# Designing a minibinder for a Paracoccus transcriptional regulator

The target is a winged helix-turn-helix transcriptional regulator from Paracoccus.

Target sequence: MPDATDRRILRQLLADPAMPNAELAERAGVTTASLWRRLERLRETGVIRAVETRIDWRKLGYEVQVSLRFTLDKTEPRAFDKFLAAARKVPEVTEIQSFLGSVDFRLSVIARDMAHWQQVYRESILTLPHVSDSDALMLVSTIKDVQELPL

Starting binder: GLSKKAKELLEEAKKVLDDKSLAILMEMKDFYDKNEGKVSKLKVKMMDQNLVQMAQYFLIKKAMQ

The two are predicted to dock like this:
Amino acid sequence: MPDATDRRILRQLLADPAMPNAELAERAGVTTASLWRRLERLRETGVIRAVETRIDWRKLGYEVQVSLRFTLDKTEPRAFDKFLAAARKVPEVTEIQSFLGSVDFRLSVIARDMAHWQQVYRESILTLPHVSDSDALMLVSTIKDVQELPL
Amino acid sequence: GLSKKAKELLEEAKKVLDDKSLAILMEMKDFYDKNEGKVSKLKVKMMDQNLVQMAQYFLIKKAMQ
Repeated sequence: MPDATDRRILRQLLADPAMPNAELAERAGVTTASLWRRLERLRETGVIRAVETRIDWRKLGYEVQVSLRFTLDKTEPRAFDKFLAAARKVPEVTEIQSFLGSVDFRLSVIARDMAHWQQVYRESILTLPHVSDSDALMLVSTIKDVQELPL
Repeated sequence: GLSKKAKELLEEAKKVLDDKSLAILMEMKDFYDKNEGKVSKLKVKMMDQNLVQMAQYFLIKKAMQ
């Protein structure tokens, strides 16, 4: 379980992922040896999952982003597994999440333009199995995109 | 058939969109027309919803120019 010191370290890393360890240790109030051990534990236990580069897909020519929400027909045998197997094969799907509630799955989709979206839609989205309801949300803009709270 | 919303947006699109954007939108409409009688009511609803959103996207993009 991350303690108060671990949380201070994580807060600093979220603010500046490239912060040198000496500075991070100072700001977290620990020795560099203690910092190293805590970081190793946080990585090993999976609290720190990865270091990732955030890409603005729109600037790379991916003008269309769609959030798709699906509810499955739960009377169909293995509907969950069959839907996921199909969804995982779609290269343009960048994220798949499952939920408890009225929506079973959410997919994030990127496409270069509307012509590409139309192709993905017809070939890969409309064909997803066992869907009983769907809703599509086209992204207009991202207003806030931070990991600051609630550490 | 297409929903009232889809029909209205397509008529607006024909008036204001450039040829390239309209062609893309009308290709999806042609797909709808060809498949409406061959697929479930859910898939018809999905195609209609997609047409509405594609039309809205193009119209918003045009208005922002």

Every structure and every effect on binding described here is a computational estimate, not a measurement.

## Design 1

Q: Would I regret ordering the starting binder with M to I at position 47, N to W at 50 and M to I at 54?

A: Probably; predicted binding gets worse. The starting binder remains the reference, the best design so far and the base for each new change. In its third helix, M47's backbone hydrogen-bonds to target Y121, and N50 to target W117. Both bonds disappear, and I54 misses target Q118, which M54 touches. No single change can be blamed.

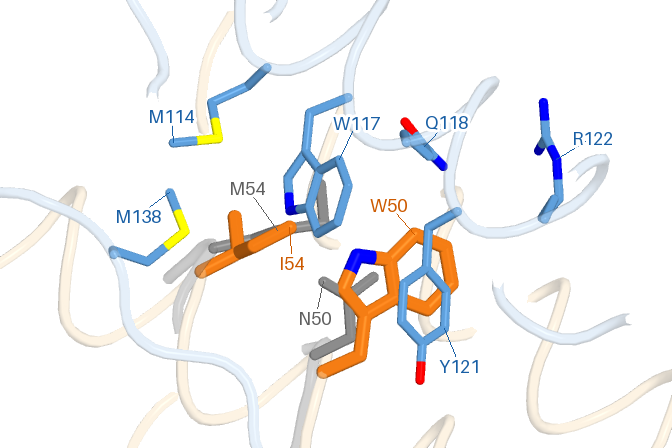
M to I at position 54 and N to W at 50 near target M114, W117, Q118 and Y121, with old side chains gray, new ones orange and target residues blue. Dashes in these pictures mark polar contacts in a single prediction; some don't hold up in repeat predictions, and the text doesn't count them.

## Design 2

Q: With M to Y at position 28, F to D at 31 and M to Y at 54, would the complex be more or less stable?

A: Far less stable, by prediction. The original side chains cover target M114, W117, Q118, Y121, R122 and L126. Adding polar groups here may be costly, but the new binder cannot be placed reliably enough to tell.

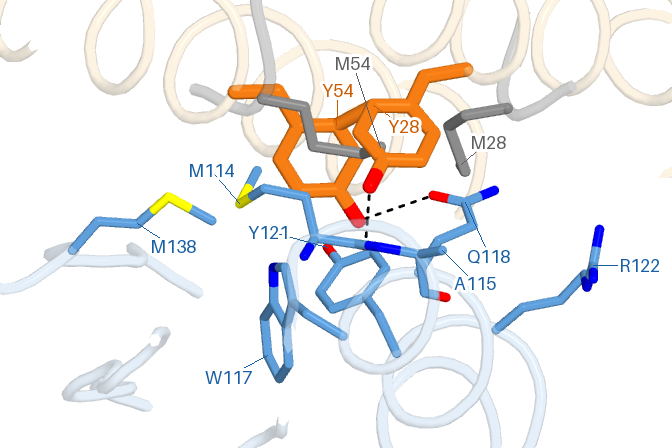
M to Y at positions 28 and 54, near target M114, W117, Q118 and Y121.

## Design 3

Q: What is the net effect of I to M at position 24, M to L at 46 and Q to H at 53?

A: A large loss in predicted binding. In the reference, I24 rests on target M114 and A115, M46 on target L126 and S134, and Q53 hydrogen-bonds to the backbone of target A136. The altered complex has no dependable structure, so the cause stays open.

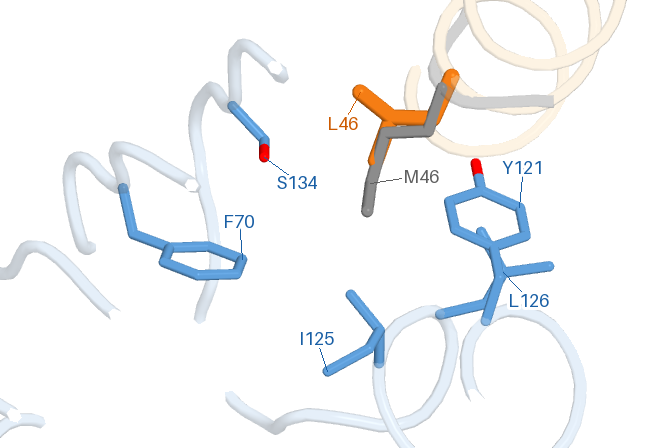
M to L at position 46, near target Y121, L126 and S134.

## Design 4

Q: Is M to K at position 54 something I'd regret ordering?

A: Probably; predicted binding gets much worse. M54 nestles against target M114, W117 and Q118. Lysine gains a hydrogen bond to Q118 but leaves W117, and binder M47 and N50 lose their hydrogen bonds. The new bond likely cannot pay for putting a charge in greasy surroundings.

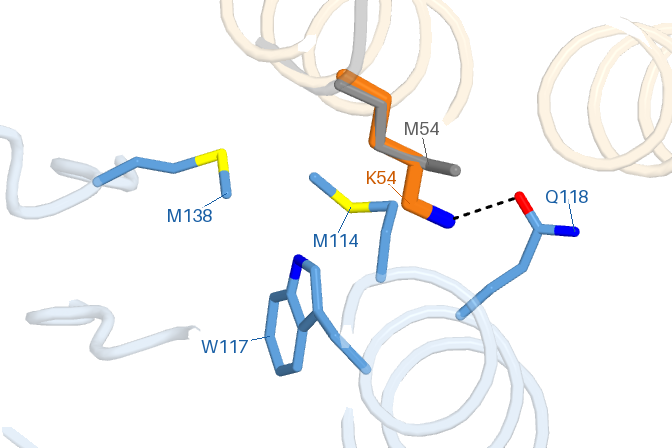
M to K at position 54, near target M114, W117 and Q118.

## Design 5

Q: If F to Y at position 31 went into the binder, would the complex be more or less stable?

A: About equally stable in the model, so the reference keeps F31. From the second helix, phenylalanine touches target R122 and L126, while tyrosine touches only R122. Either aromatic ring seems adequate.

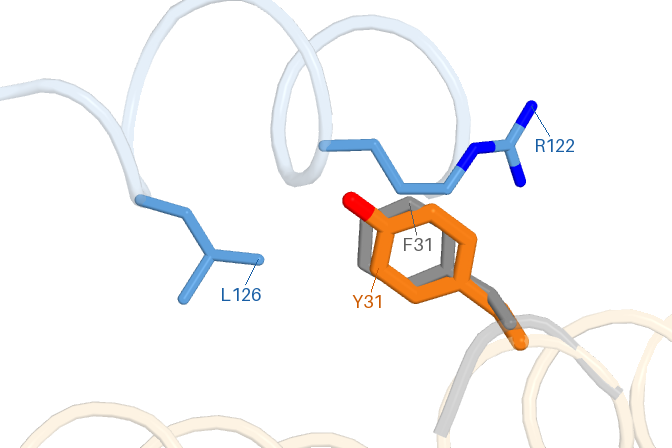
F to Y at position 31, beside target R122 and L126.

## Design 6

Q: What is the net effect on binding of M to F at position 54?

A: A large predicted loss. The ring keeps methionine's partners and adds target M138, but the binder's second helix suffers: I24, M28 and F31 lose target A115, Y121 and L126, respectively. A rigid ring may prop the surfaces apart where methionine bends to fit.

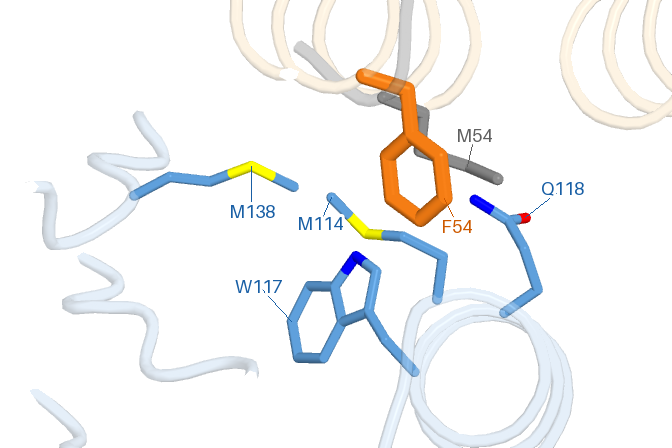
M to F at position 54, near target M114, W117, Q118 and M138.

## Design 7

Q: Would I regret ordering F to R at position 58?

A: Not really; predicted binding is about the same, and the reference stands. Arginine gives up phenylalanine's contact with target M114 and finds no lasting partner. Perhaps in compensation, binder M54 reaches target M138 and binder K61 hydrogen-bonds to the backbone of target V140.

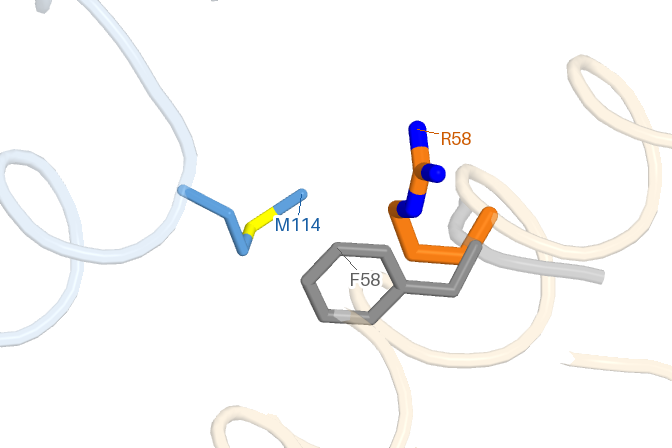
F to R at position 58, beside target M114.

## Design 8

Q: Would L to A at position 42 make the complex more or less stable?

A: About equally stable, as computed, so L42 stays. Leucine lies against target V131 and S132, where a loop enters a strand. Alanine reaches only S132, but binder M46 picks up target I125 and V131, possibly covering for it.

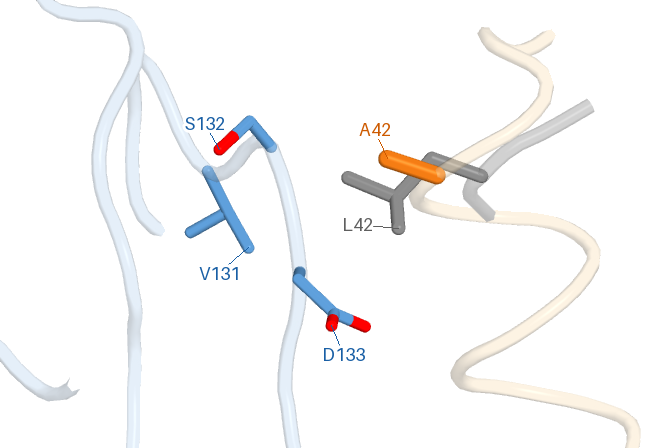
L to A at position 42, near target V131, S132 and D133.

## Design 9

Q: What is the net effect when the reference takes E to R at position 27?

A: A large loss in predicted binding. E27, in the second helix, leans on target Q118 and forms a salt bridge with target R122. Arginine loses both and only grazes target A115. Two positive charges probably repel where opposite ones attracted, and binder I24 and M28 lose contacts too.

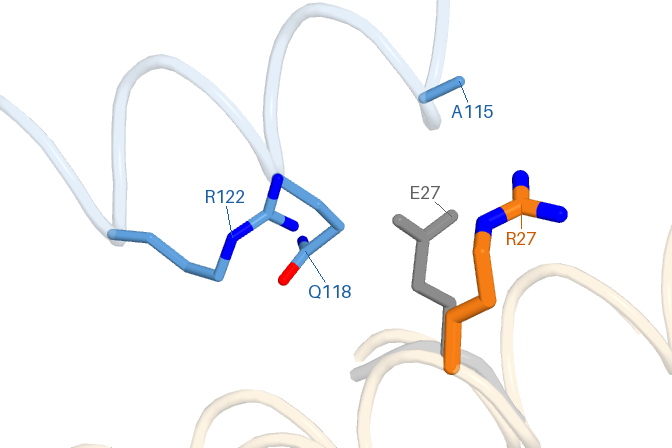
E to R at position 27, near target A115, Q118 and R122.

## Design 10

Q: Is N to M at position 50 something I'd regret ordering?

A: No, it improves predicted binding and becomes the reference. Asparagine hydrogen-bonds to target W117 and touches Y121, while methionine lies against W117, Q118 and Y121. A flexible, nonpolar chain seems to suit these aromatic neighbors enough to outweigh the lost bond and other losses, including binder M47's backbone bond to target Y121.

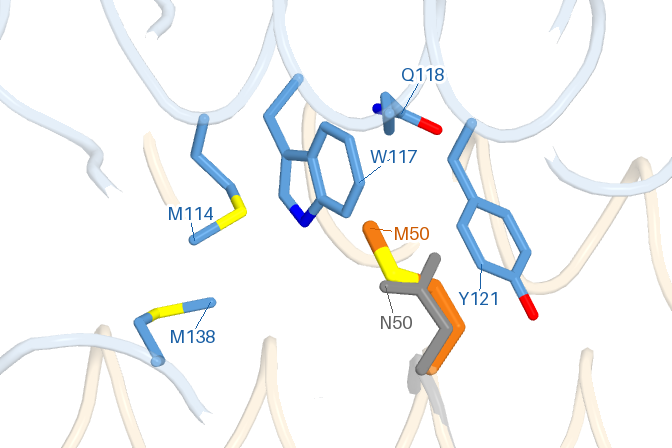
N to M at position 50, near target W117, Q118 and Y121.

## Design 11

Q: With M to T at position 50, would the complex be more or less stable?

A: Much less stable than the new reference, by prediction. Threonine touches and hydrogen-bonds to target Y121 but loses W117 and Q118. It is probably too short to span the site.

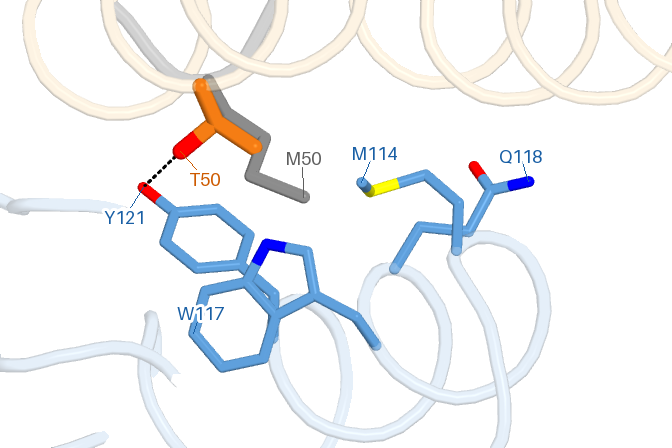
M to T at position 50, near target W117, Q118 and Y121.

## Design 12

Q: What is the net effect of L to W at position 42?

A: A net loss in predicted binding. Tryptophan keeps leucine's partners, adds target L126 and S134, and hydrogen-bonds to the backbone of target V131. However, binder M46 and M47 both come off L126, so the large ring may gain its contacts at their expense.

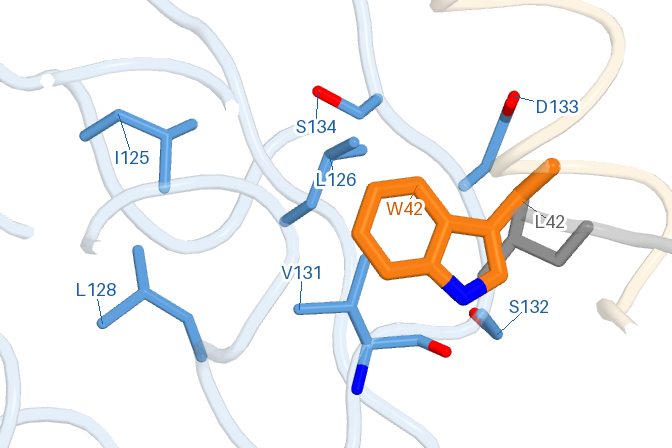
L to W at position 42, near target L126, V131, S132 and S134.

## Design 13

Q: Would I regret ordering I to Y at position 24, E to Q at 27 and K to H at 61?

A: Probably; predicted binding gets far worse. Y24 loses isoleucine's contact with target M114, neutral Q27 cannot form the salt bridge to target R122, and H61 drops a faint contact with target E63. The missing bridge echoes design 9, though its share of the damage is unknown.

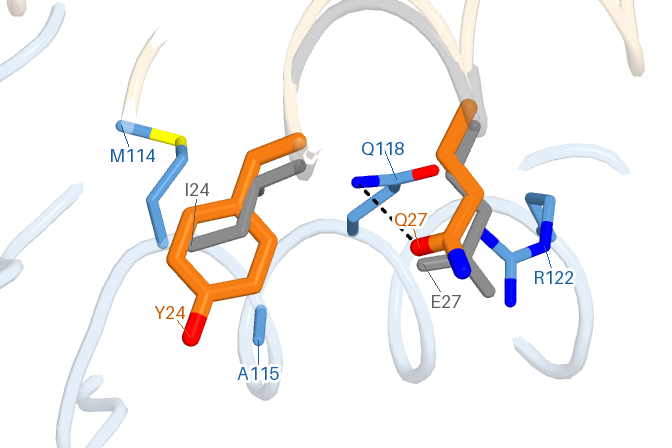
I to Y at position 24 and E to Q at 27, near target M114, A115, Q118 and R122.

## Design 14

Q: Would M to W at position 47, M to I at 50 and Q to L at 53 make the complex more or less stable?

A: Far less stable in the model. W47 still touches target L126, and L53 stays on target A136 without glutamine's hydrogen bond. I50 keeps target Y121 but loses W117 and Q118, much as threonine does, making it a plausible but unproven culprit.

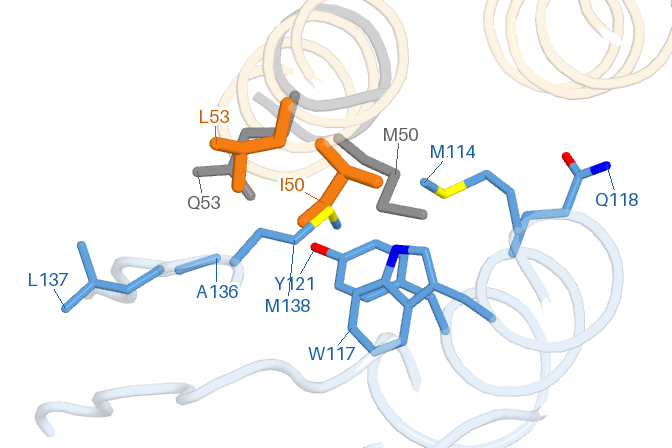
M to I at position 50 and Q to L at 53, near target W117, Y121 and A136.

## Design 15

Q: What is the net effect on binding of M to W at position 50?

A: A large predicted loss. Tryptophan meets target W117, Q118 and Y121 just as methionine does, yet binder M28 loses its backbone bond to Q118 and its contact with target Y121 and R122. The extra bulk may displace the second helix.

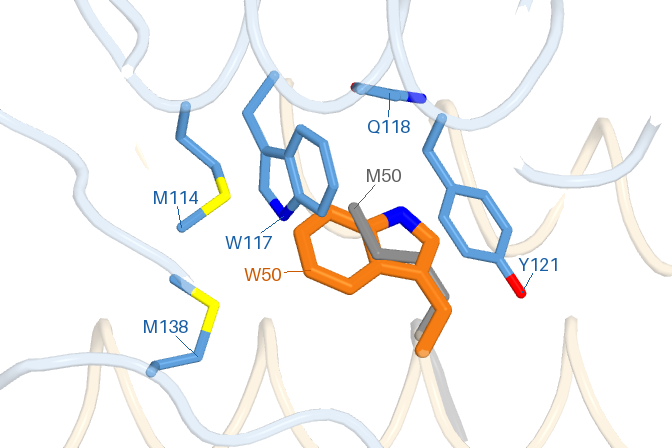
M to W at position 50, near target W117, Q118 and Y121.

## Design 16

Q: Would I regret ordering L to M at position 42, K to L at 45 and M to H at 50?

A: Probably; predicted binding gets worse. M42 trades target V131 for D133, L45 gives up lysine's salt bridge to D133, and H50 loses target Q118. The backbones of binder I24 and M28 also stop bonding to Q118. Any of these could contribute.

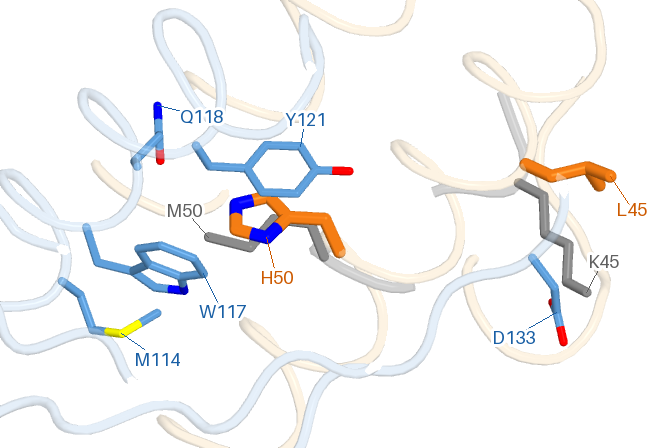
M to H at position 50 and K to L at 45, near target W117, Y121 and D133.

## Design 17

Q: With M to F at position 28, Q to L at 53 and Y to W at 57, would the complex be more or less stable?

A: More stable, by prediction, and all three changes enter the reference. F28 keeps its backbone bond to target Q118 and its contact with Y121, and now rests on Q118 instead of R122. L53 trades glutamine's hydrogen bond for a longer stretch of target strand, covering A136, L137 and M138. W57 sets a larger ring against tyrosine's partners, target V64, M114 and M138. Better nonpolar coverage is a likely reason, but the credit belongs to the set: L53 also appears in design 14.

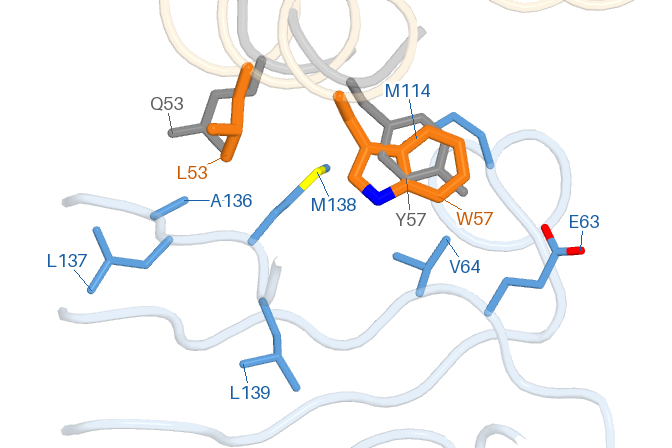
Y to W at position 57 and Q to L at 53, near target V64, M114, A136, L137 and M138.

## What this target wants

Design 17 is the best overall, with far better predicted binding than the start. It combines F28, L53 and W57 with M50 from design 10.

Final binder: GLSKKAKELLEEAKKVLDDKSLAILMEFKDFYDKNEGKVSKLKVKMMDQMLVLMAQWFLIKKAMQ

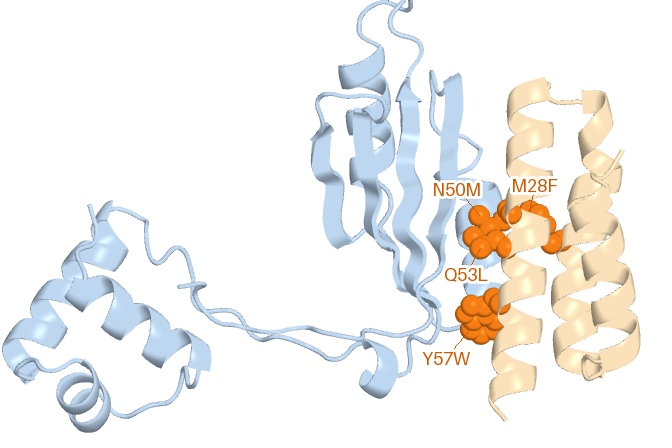
The final complex, with the target pale blue, the binder pale orange and side chains that differ from the start as orange spheres.

The predictions favor a nonpolar center against the target helix bearing M114, W117, Q118 and Y121. Methionine does best of the residues tried at binder positions 50 and 54, apparently because it combines reach with flexibility. Shorter polar residues or tryptophan at 50, and lysine or phenylalanine at 54, are best avoided.

Around that center, the favored binder places I24 and F28 on the same helix, an aromatic ring at 31 against target R122, M46 and M47 on target L126, and L53 and W57 on the strand surface around target M138. It keeps a negative charge at 27 opposite target R122, where a positive one fares badly. K45 pairs with target D133, though that bridge is never tested alone.

Positions 42 and 58 look more forgiving, accepting alanine and arginine respectively, but tryptophan at 42 is disfavored. Overall, the predictions favor side chains that fit alongside their neighbors, and an extra contact or hydrogen bond alone is no assurance of a gain.